Mutating an antibody Fv against a HigA family addiction module antidote protein

The target, a HigA family addiction module antidote protein from Synechococcales, has this sequence: MKTPELRDPATPGEGLDEEFLKPLGISAYKLCSETGLGQTQVGEIIKGRRRIADETDAALCKYLGLSRAYWRRMQISYDQRKKARKLRAIEDNIIPCAGPNLRKTKHELVGC

The starting Fv, numbered sequentially along each chain, is: VH: EVQLVQSGAEVKKPGESLKISCKGSGYTSTFLAISWVRQMPGKGLEWMGFIDLIFSYTNYAPSFQGQVTISADKSISTAYLQWSSLKASDTAMYYCARGGVGIPLIKDASWGQGTLVTVSS VL: DIQMTQSPSSLSASVGDRVTITCRASQSIDNYLAWYQQKPGKAPKLLIYAASKLQSGVPSRFSGSGSGTDFTLTISSLQPEDFATYYCQQSYDFTATFGQGTKVEIK

A model of the two together, with the target as the first chain:
């Protein structure tokens, strides 16, 4: 047993397997057969070793009846939570040029 | 069979805080996303936002962003809608609903019974 | 945001009538459209999902059609229990939108 700093939250691929495929009784074989996704690709995604690209997102969303970009949005959410401290440090060093005076009138920005 | 049971009616004064709940039963952990929907007296349905309990991801309708907080406690299958400071214009029926936005589940779209919130002096 | 325009806002009809309600999206939403029925004092009930698929337990007199931007809910022979308000809802993006509703009243 090695330094298993287990990720929390789950990766999008772990969520796919645990919260969609297993409960619906969809095997990796059936998923691949019906979507055209590769078995190695799906296996790596489920294990959290491969990110979900736009083409894979589209296939999964269509197959599972989800809104387009569902998996991409979950990937972004996961990445941001994993890097929360780093992202905060970046933000803390930046002064906004388009602060609270920003308006959305005919796509015109105010304050810059 | 999936059931959503909401907390009881509330009568509050302007400026008070409030947290109402939506507890699910009969769920698998799969496809659990909870939306909140407002219906003002005599008016139509307004989607407020949702929480995806798989990834703890929230998204709000623009008009409700910053006005309410949607949260959840997955360990007790419960979603929450919270105001830090109620206004009289918050008087409405509030529904929770499973599925729909982001996760349009085919068979398990169910609604809670509603929570009436009345905000008056 | 995707706007959903529902028409008519209300209609009067008799038992046995064929009723048609339309919903238009401000941009293509593919088939990510649901129809709901709401009776006074009750939570909404899902009738149609994926634009045309009938939810379990919903009578076959209800049907949905359309894709892209234009959608239709049809009640082939209106029954007394069908007098209610009907809503469409898009689920294409992560910021959902309901139509404003159509009240179906007894004539």
């Amino acid at each position: 047993m090695k330094t298993p700093e287990l990720r929390d939250p789950a990766t999008p691929g772990e969520g796919l397997d645990e919260e969609f495929l297993k409960p619906l009784g969809i095997s990796a074989y059936k998923l691949c057969s019906e979507t055209g996704l590769g078995q190695t690709q799906v296996g790596e995604i489920i294990k959290g070793r491969r990110r979900i690209a736009d083409e894979t997102d589209a296939a999964l969303c269509k197959y599972l009846g989800l809104s387009r970009a569902y998996w991409r949005r979950m990937q972004i959410s996961y990445d941001q939570r994993k890097k929360a401290r780093k992202l905060r440090a970046i933000e803390d060093n930046i002064i906004p040029c388009a602060g609270p005076n920003l308006r959305k009138t005919k796509h015109e920005l105010v304050g810059c | 069979e999936v059931q959503l049971v909401q907390s009881g009616a509330e009568v509050k004064k302007p400026g008070e805080s409030l947290k109402i709940s939506c507890k699910g039963s009969g769920y698998t952990s799969t496809f659990l996303a909870i939306s909140w929907v407002r219906q003002m007296p005599g008016k139509g349905l307004e989607w407020m936002g949702f929480i995806d309990l798989i990834f703890s991801y929230t998204n709000y309708a623009p008009s409700f962003q910053g006005q309410v907080t949607i949260s959840a406690d997955k360990s007790i299958s419960t979603a929450y809608l919270q105001w830090s400071s109620l206004k009289a214009s918050d008087t409405a029926m509030y529904y929770c609903a499973r599925g729909g936005v982001g996760i349009p589940l085919i068979k398990d779209a169910s609604w809670g019974q509603g929570t009436l919130v009345t905000v008056s002096s | 945001d995707i706007q959903m325009t529902q028409s008519p806002s209300s209609l009067s009809a008799s038992v046995g009538d064929r009723v048609t309600i339309t919903c238009r999206a401000s941009q293509s939403i593919d088939n990510y459209l649901a129809w709901y029925q709401q009776k006074p004092g009750k939570a909404p009930k899902l009738l149609i999902y994926a634009a045309s698929k009938l939810q379990s337990g919903v009578p076959s007199r209800f049907s949905g059609s359309g894709s892209g931007t234009d959608f239709t809910l049809t009640i082939s022979s209106l029954q007394p229990e069908d007098f209610a308000t009907y809503y469409c809802q898009q689920s294409y993006d992560f910021t959902a939108t309901f139509g404003q509703g159509t009240k179906v009243e007894i004539k």

Every structure and binding outcome here is a computed prediction, with no experimental measurement behind it.

Round 1. The starting Fv is the first template, the best design so far, on which mutations are made. Heavy-chain F55L/S56G changes two CDR-H2 residues whose contacts are unknown, because the Fv has no reliable placement on the target. Predicted binding after these mutations is reduced. The variant, which has lost an aromatic ring and a hydroxyl, cannot be placed either, so there are no contacts to explain the decline.

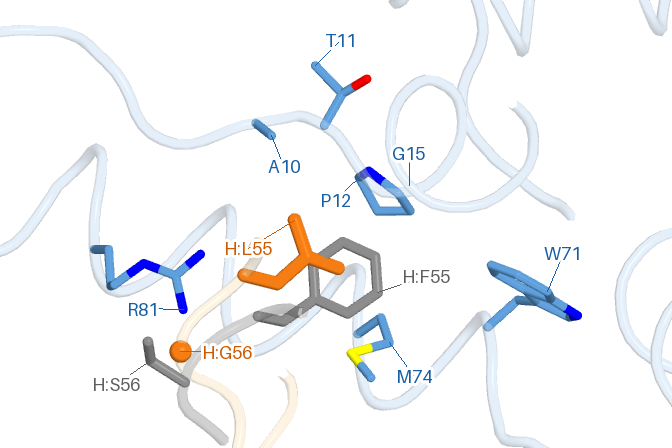
Heavy-chain F55L/S56G with target P12, G15, W71, M74 and R81, showing old side chains in gray, new ones in orange and target residues in blue. The close-ups each come from a single predicted structure, whose polar contacts are dashed; some don't hold up in repeat predictions, and the text doesn't count them.

Round 2. Heavy-chain S29Y/D52R enlarges a CDR-H1 serine and reverses a charge in CDR-H2, again at positions with no established partners. If this pair is engineered into the template, the target is expected to find it a looser partner. The binding mode remains uncertain, and the effects of bulk and charge cannot be separated.

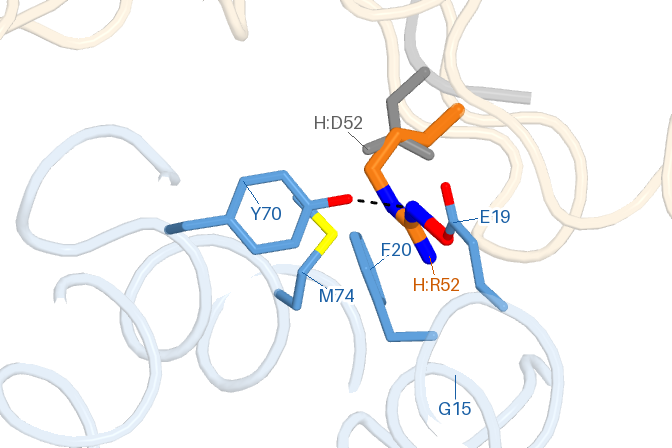
Heavy-chain D52R with target G15, E19, F20, Y70 and M74.

Round 3. Light-chain Y92F removes the hydroxyl from a CDR-L3 tyrosine that has no assignable contacts. The variant is predicted to bind more weakly than the template. It has no dependable orientation on the target, so the loss cannot be traced to a particular hydrogen bond.

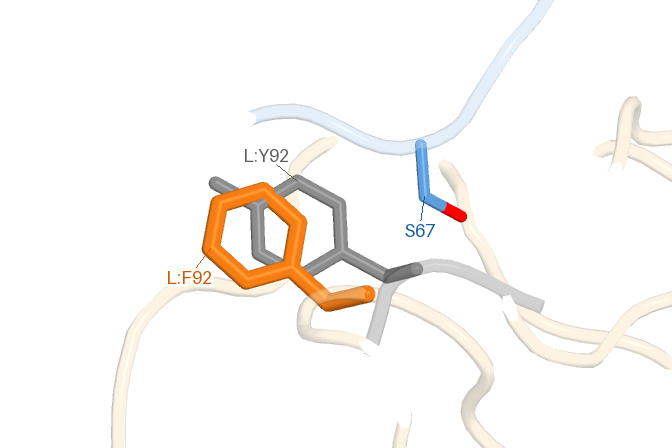
Light-chain Y92F with target S67.

Round 4. Heavy-chain F31Y/F55L adds a hydroxyl in CDR-H1 and replaces the CDR-H2 ring with a branched aliphatic side chain; neither phenylalanine has a known partner. According to the structural model, the pair decreases binding. No defined interface emerges. F55L has now appeared in two unfavorable variants, but never alone.

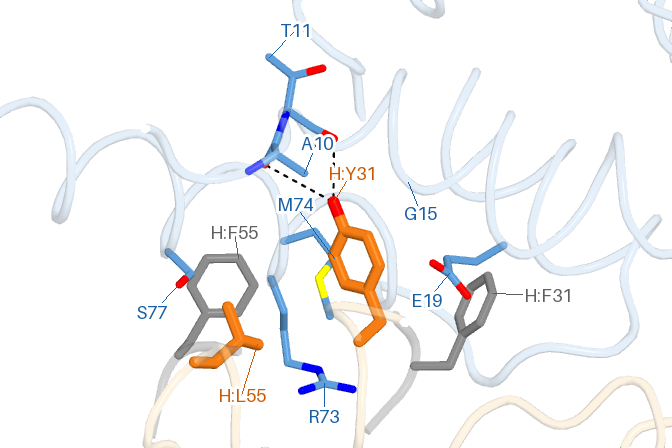
Heavy-chain F31Y/F55L with target G15, E19, R73 and M74, the old binder superimposed on the new pose.

Round 5. Heavy-chain F55G deletes the same phenylalanine side chain, its contacts still undefined. With F55G, the Fv is predicted to grip the target worse. The placement stays unresolved, but this single mutation suggests that the ring, or the firmer backbone of a non-glycine residue, is useful. The starting Fv remains the template.

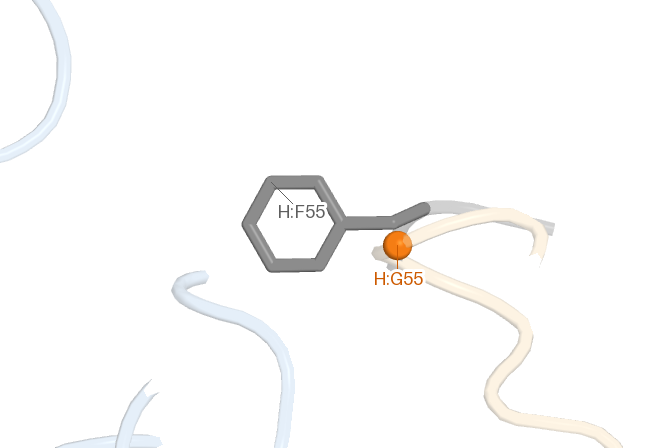
Heavy-chain F55G, with the old binder superimposed on the new pose and no target residue near enough to draw.

Round 6. Heavy-chain I54F/I106H replaces an isoleucine in CDR-H2 and another in CDR-H3, neither with known contacts. With both in place, predicted binding is far stronger than for the template, and a well-defined complex appears. Heavy-chain F54 lies against target A10 and the helical residues E14, G15, E18 and E19, while heavy-chain H106 makes no lasting contact. A flat ring plausibly suits this surface, since glycine leaves an opening on the helix and the neighboring glutamates offer nonpolar stems. An indirect contribution from H106 is also possible. Both mutations enter the template.

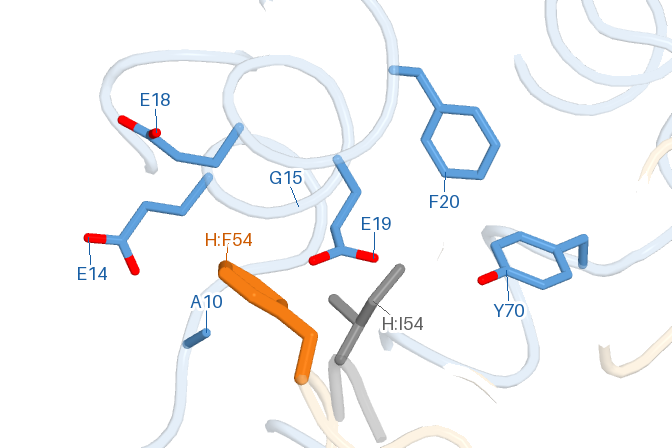
Heavy-chain I54F with target A10, E14, G15, E18 and E19.

Round 7. Light-chain Y32E/S91D introduces two acidic residues. In the template, Y32 of CDR-L1 rests on target G65 and L66 and hydrogen-bonds to the L66 backbone, while S91 of CDR-L3 bonds through its own backbone to target S67. Predicted binding after these mutations is greatly reduced, and the Fv loses its defined placement. A likely reason is that this uncharged stretch of target loop offers little to repay the cost of pulling carboxylates out of water. Loss of the tyrosine ring may add to the damage.

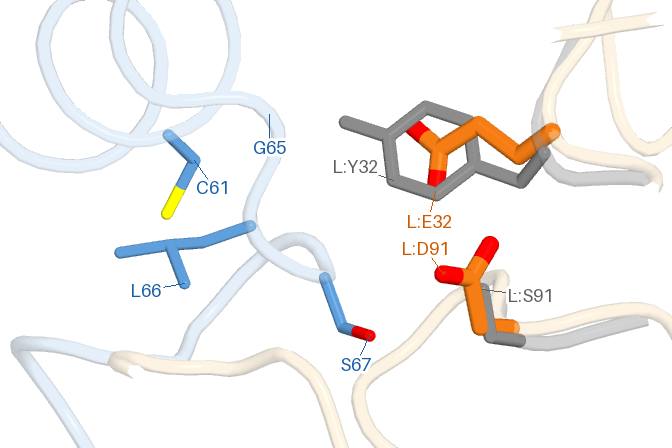
Light-chain Y32E/S91D with target C61, G65, L66 and S67, the variant superimposed on the earlier design's pose.

Round 8. Heavy-chain S56Y/G102Y puts large rings in place of two small residues. Both use their backbones for hydrogen bonds, S56 of CDR-H2 to target R81 and G102 of CDR-H3 to target S67. The target is expected to find this variant a looser partner. Heavy-chain Y102 now lies against target L66 and Y70, but Y56 only grazes target R81, and both hydrogen bonds are gone. Heavy-chain T30 and V101 also lose contact with target P23 and Y70, respectively. The added bulk probably shifts the loops, at a cost that outweighs both the new packing and the relief of a close approach between acidic heavy-chain D52 and target E19.

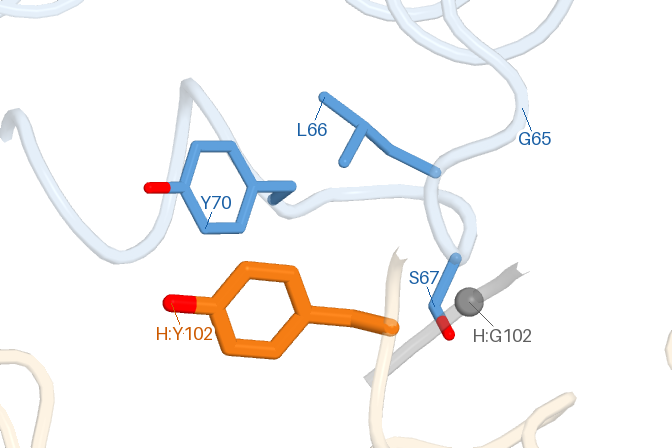
Heavy-chain G102Y with target G65, L66, S67 and Y70.

Round 9. Heavy-chain F54A cuts back to a methyl group the side chain that covers target A10, E14, G15, E18 and E19. The variant is predicted to bind far more weakly than the template, and it can no longer be placed reliably. Because heavy-chain H106 is still present, this mutation isolates the importance of the F54 ring. Alanine is presumably too short to cover the helix face.

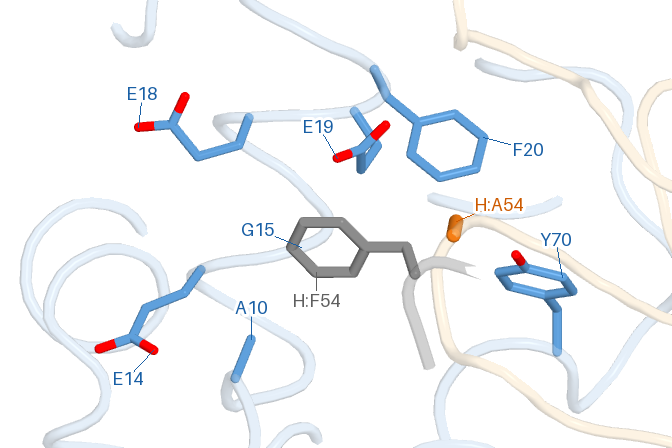
Heavy-chain F54A with target A10, E14, G15, E18 and E19.

Round 10. Light-chain Y92Q/D93K alters adjacent CDR-L3 residues. Y92 brushes target S67 and R68, and the backbone of D93 hydrogen-bonds to target S67. According to the structural model, the pair sharply decreases binding, leaving no settled binding mode. A lysine near target R68 could be repelled, and glutamine lacks the broad face of a ring, but either mutation might be responsible.

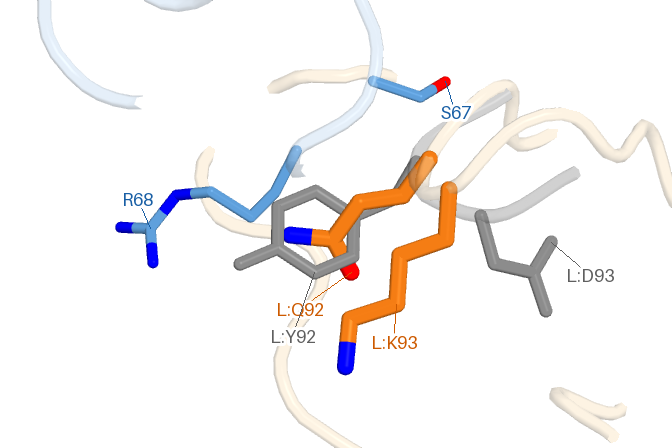
Light-chain Y92Q/D93K with target S67 and R68, the variant superimposed on the earlier design's pose.

Round 11. Heavy-chain S56D/P104G/L105Q is combined with light-chain Y92W. Beforehand, heavy-chain S56 has its backbone bond to target R81, P104 skims target G65, and L105 has no steady partner; light-chain Y92 just reaches target S67 and R68. With these mutations, the Fv is predicted to grip the target better. Heavy-chain D56 keeps the bond to R81, the G104 backbone bonds to target S67, and Q105 settles against target G65 with a backbone-to-backbone hydrogen bond. Light-chain W92 lies against target R68 and likewise pairs backbones with it. Heavy-chain V101 leaves target Y70, and D52 no longer sits close to target E19. Glycine may free CDR-H3 to follow the target loop, and an indole ring is a good partner for arginine, although no single mutation can take the credit. All four join the template.

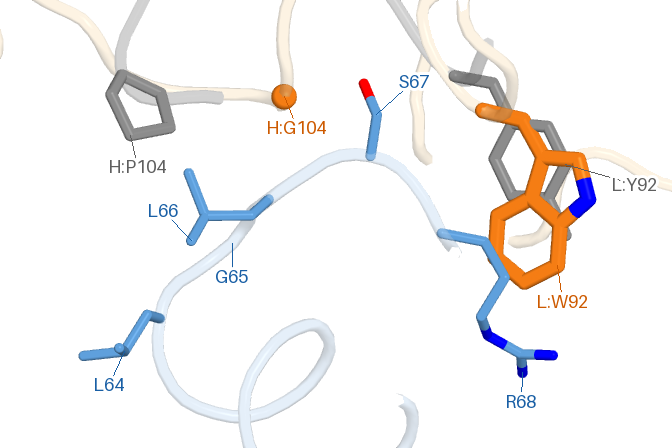
Light-chain Y92W and heavy-chain P104G with target G65, L66, S67 and R68.

Round 12. Heavy-chain F55Y adds a hydroxyl to a ring that nestles among target P12, G15, Y70, W71 and M74, with its backbone bonded to target R81. With F55Y in place, predicted binding is weaker than for the template. The tyrosine gains a hydrogen bond to the backbone of target P12 and keeps the other contacts, except that with W71. This largely nonpolar pocket seems to fit phenylalanine closely, so the new bond may not compensate for burying a hydroxyl and displacing the ring.

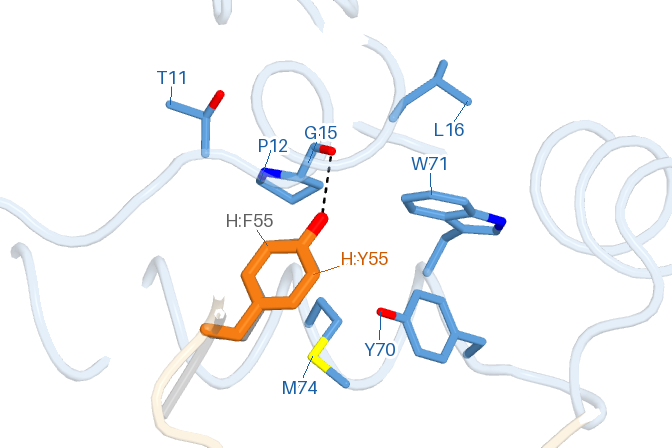
Heavy-chain F55Y with target P12, G15, Y70, W71 and M74.

Round 13. Heavy-chain F54H/I103H is combined with light-chain Y32L/W92E. Heavy-chain F54 covers target A10, E14, G15 and E19, and I103 lightly contacts target S67. Light-chain Y32 rests on target L66 and bonds to the backbones of C61 and L66, while W92 holds target R68. Predicted binding after these mutations is greatly reduced, and no reliable complex remains. Altering the aromatic contacts of both chains at once probably removes too much support. Any attraction between the new glutamate and target R68 is not enough to rescue it.

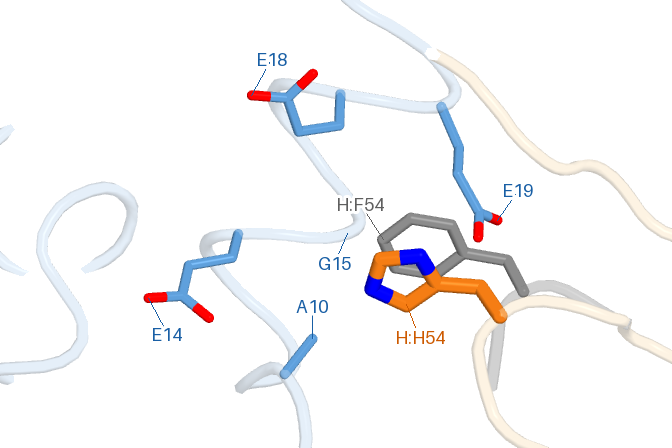
Heavy-chain F54H with target A10, E14, G15, E18 and E19.

Round 14. Light-chain Y32L is now made alone, replacing the tyrosine that lies on target L66 and bonds to the C61 and L66 backbones. The target is expected to find this Fv a looser partner. The leucine makes only glancing contact with target G65, L66 and S67. Heavy-chain F31 loses target L66 and Y70, and Q105 no longer rests on target G65, although light-chain F94 gains target M74. Tyrosine appears to suit the site by supplying both a ring and a hydrogen-bond donor, whereas leucine offers neither. The complex survives, so Y32L alone does not explain the collapse in round 13.

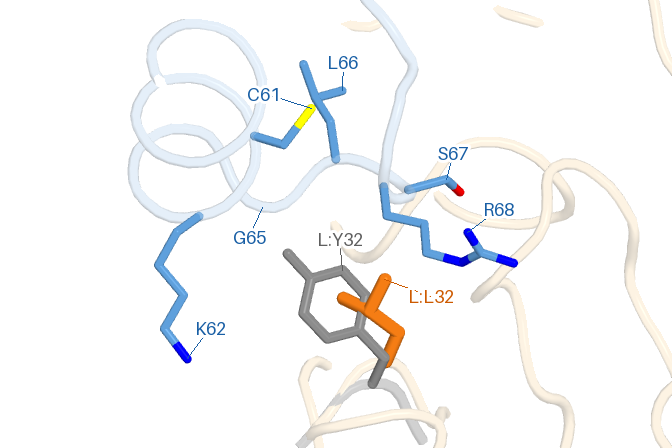
Light-chain Y32L with target C61, G65, L66 and S67.

Round 15. Heavy-chain F54I/G104L/K107N is combined with light-chain T95I. Heavy-chain F54 covers the helix around target G15, and G104 bonds to target S67; heavy-chain K107 and light-chain T95 have no steady contacts. The variant is predicted to bind more weakly than the template. Heavy-chain I54 reaches only target E19 and F20, L104 merely brushes target G65, and the other two new residues stay unengaged. Heavy-chain T30 and F31 lose target P23 and Y70, respectively, while heavy-chain D52 gains packing with target Y70 and light-chain F94 with target M74. Poorer coverage of the helix and the missing S67 bond are both plausible causes.

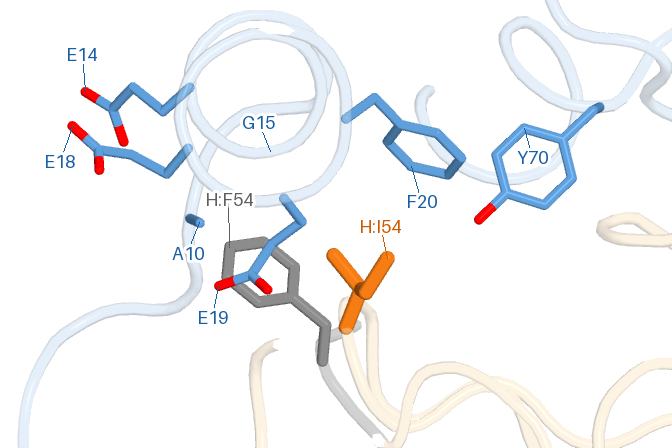
Heavy-chain F54I with target A10, E14, G15, E19 and F20.

Round 16. Heavy-chain N59H changes a CDR-H2 residue that only grazes target R73. According to the structural model, N59H increases binding. The histidine touches R73 just as lightly; elsewhere, light-chain F94 gains contact with target M74, and heavy-chain Y57 loses a hydrogen bond to target R73. These contacts do not clearly explain the gain, since the same F94 contact arose in two weaker variants. N59H is carried into the template.

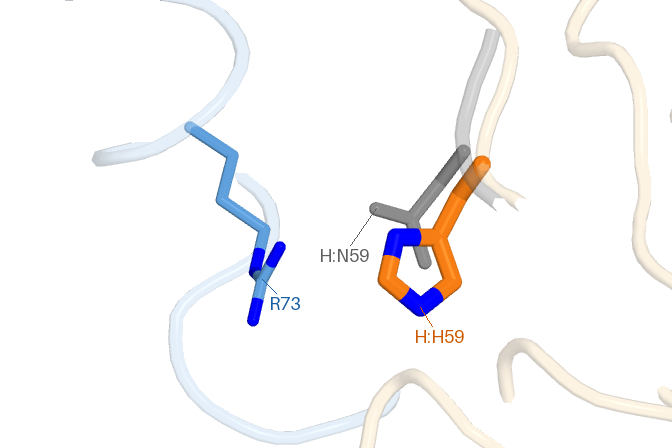
Heavy-chain N59H with target R73.

Round 17. Heavy-chain L32V/I103T shortens two side chains with only marginal contacts, L32 of CDR-H1 with target E19 and I103 of CDR-H3 with target S67. With this pair, the Fv is predicted to grip the target about the same. Heavy-chain V32 has no steady partner, and T103 skims target G65. Both positions seem peripheral enough to tolerate modest changes. The template is retained.

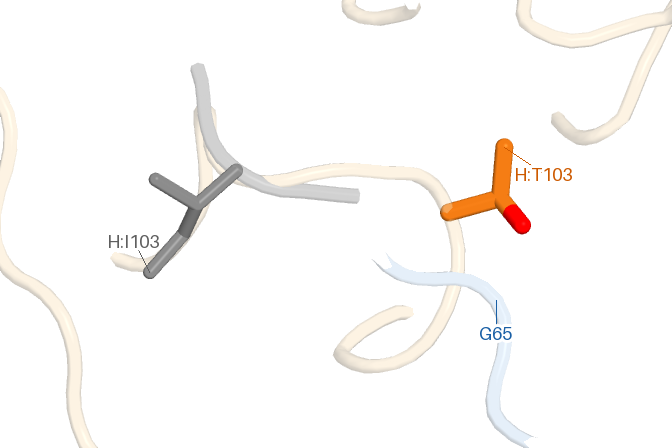
Heavy-chain I103T with target G65, the old binder superimposed on the new pose.

Round 18. Heavy-chain F55I puts a branched side chain in place of the ring seated among target P12, G15, Y70, W71 and M74. With F55I in place, predicted binding is far weaker than for the template. Isoleucine keeps the backbone bond to target R81 but, of the pocket residues, reaches only M74. Heavy-chain F31 and L32 form new backbone hydrogen bonds with target E19, while heavy-chain D52 again comes close to that like charge and light-chain F94 leaves target S67. Hydrophobicity alone is evidently insufficient: the pocket seems to need the length and flatness of a phenyl ring.

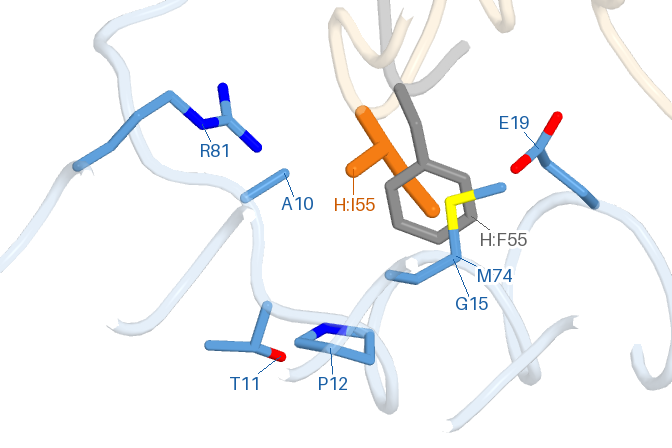
Heavy-chain F55I with target P12, G15, E19, M74 and R81.

The best design overall is the template from round 16, carrying heavy-chain I54F/S56D/N59H/P104G/L105Q/I106H and light-chain Y92W. It has a confidently modelled interface and is predicted to bind far better than the starting Fv. Its sequence is: VH: EVQLVQSGAEVKKPGESLKISCKGSGYTSTFLAISWVRQMPGKGLEWMGFIDLFFDYTHYAPSFQGQVTISADKSISTAYLQWSSLKASDTAMYYCARGGVGIGQHKDASWGQGTLVTVSS VL: DIQMTQSPSSLSASVGDRVTITCRASQSIDNYLAWYQQKPGKAPKLLIYAASKLQSGVPSRFSGSGSGTDFTLTISSLQPEDFATYYCQQSWDFTATFGQGTKVEIK

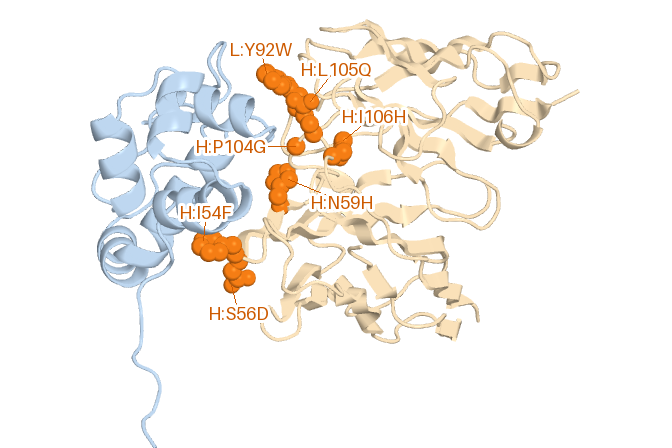
The whole final complex, with the target in pale blue, the Fv in pale orange and side chains that differ from the start as orange spheres.

Against this target, the predictions favor two adjacent phenylalanines in CDR-H2. Heavy-chain F54 covers the helix face around target G15, and F55 fills the pocket formed by target P12, G15, Y70, W71 and M74. Around them, heavy-chain F31 contacts target F20, L66 and Y70, heavy-chain Y57 lies along target R73, M74 and S77, and light-chain F94 meets target S67, Y70, R73 and M74. Histidine is preferred to asparagine at heavy-chain 59, for reasons that remain unclear.

Along the target loop from G65 to R68, the predictions favor hydrogen bonds involving backbone atoms, flanked by aromatic side chains. Glycines at heavy-chain 102 and 104 and serine at light-chain 91 bond to target S67, and heavy-chain Q105 pairs with target G65. Light-chain Y32 donates to the nearby target backbone, W92 lies against target R68, and D30 adds a salt bridge to target K62.

The models argue against shrinking either CDR-H2 phenylalanine, adding a hydroxyl at heavy-chain 55, or replacing light-chain Y32 with leucine. On the weaker evidence of combined mutations, they also disfavor bulky residues in place of heavy-chain G102 and G104, and new charges at light-chain 32 and 91 to 93.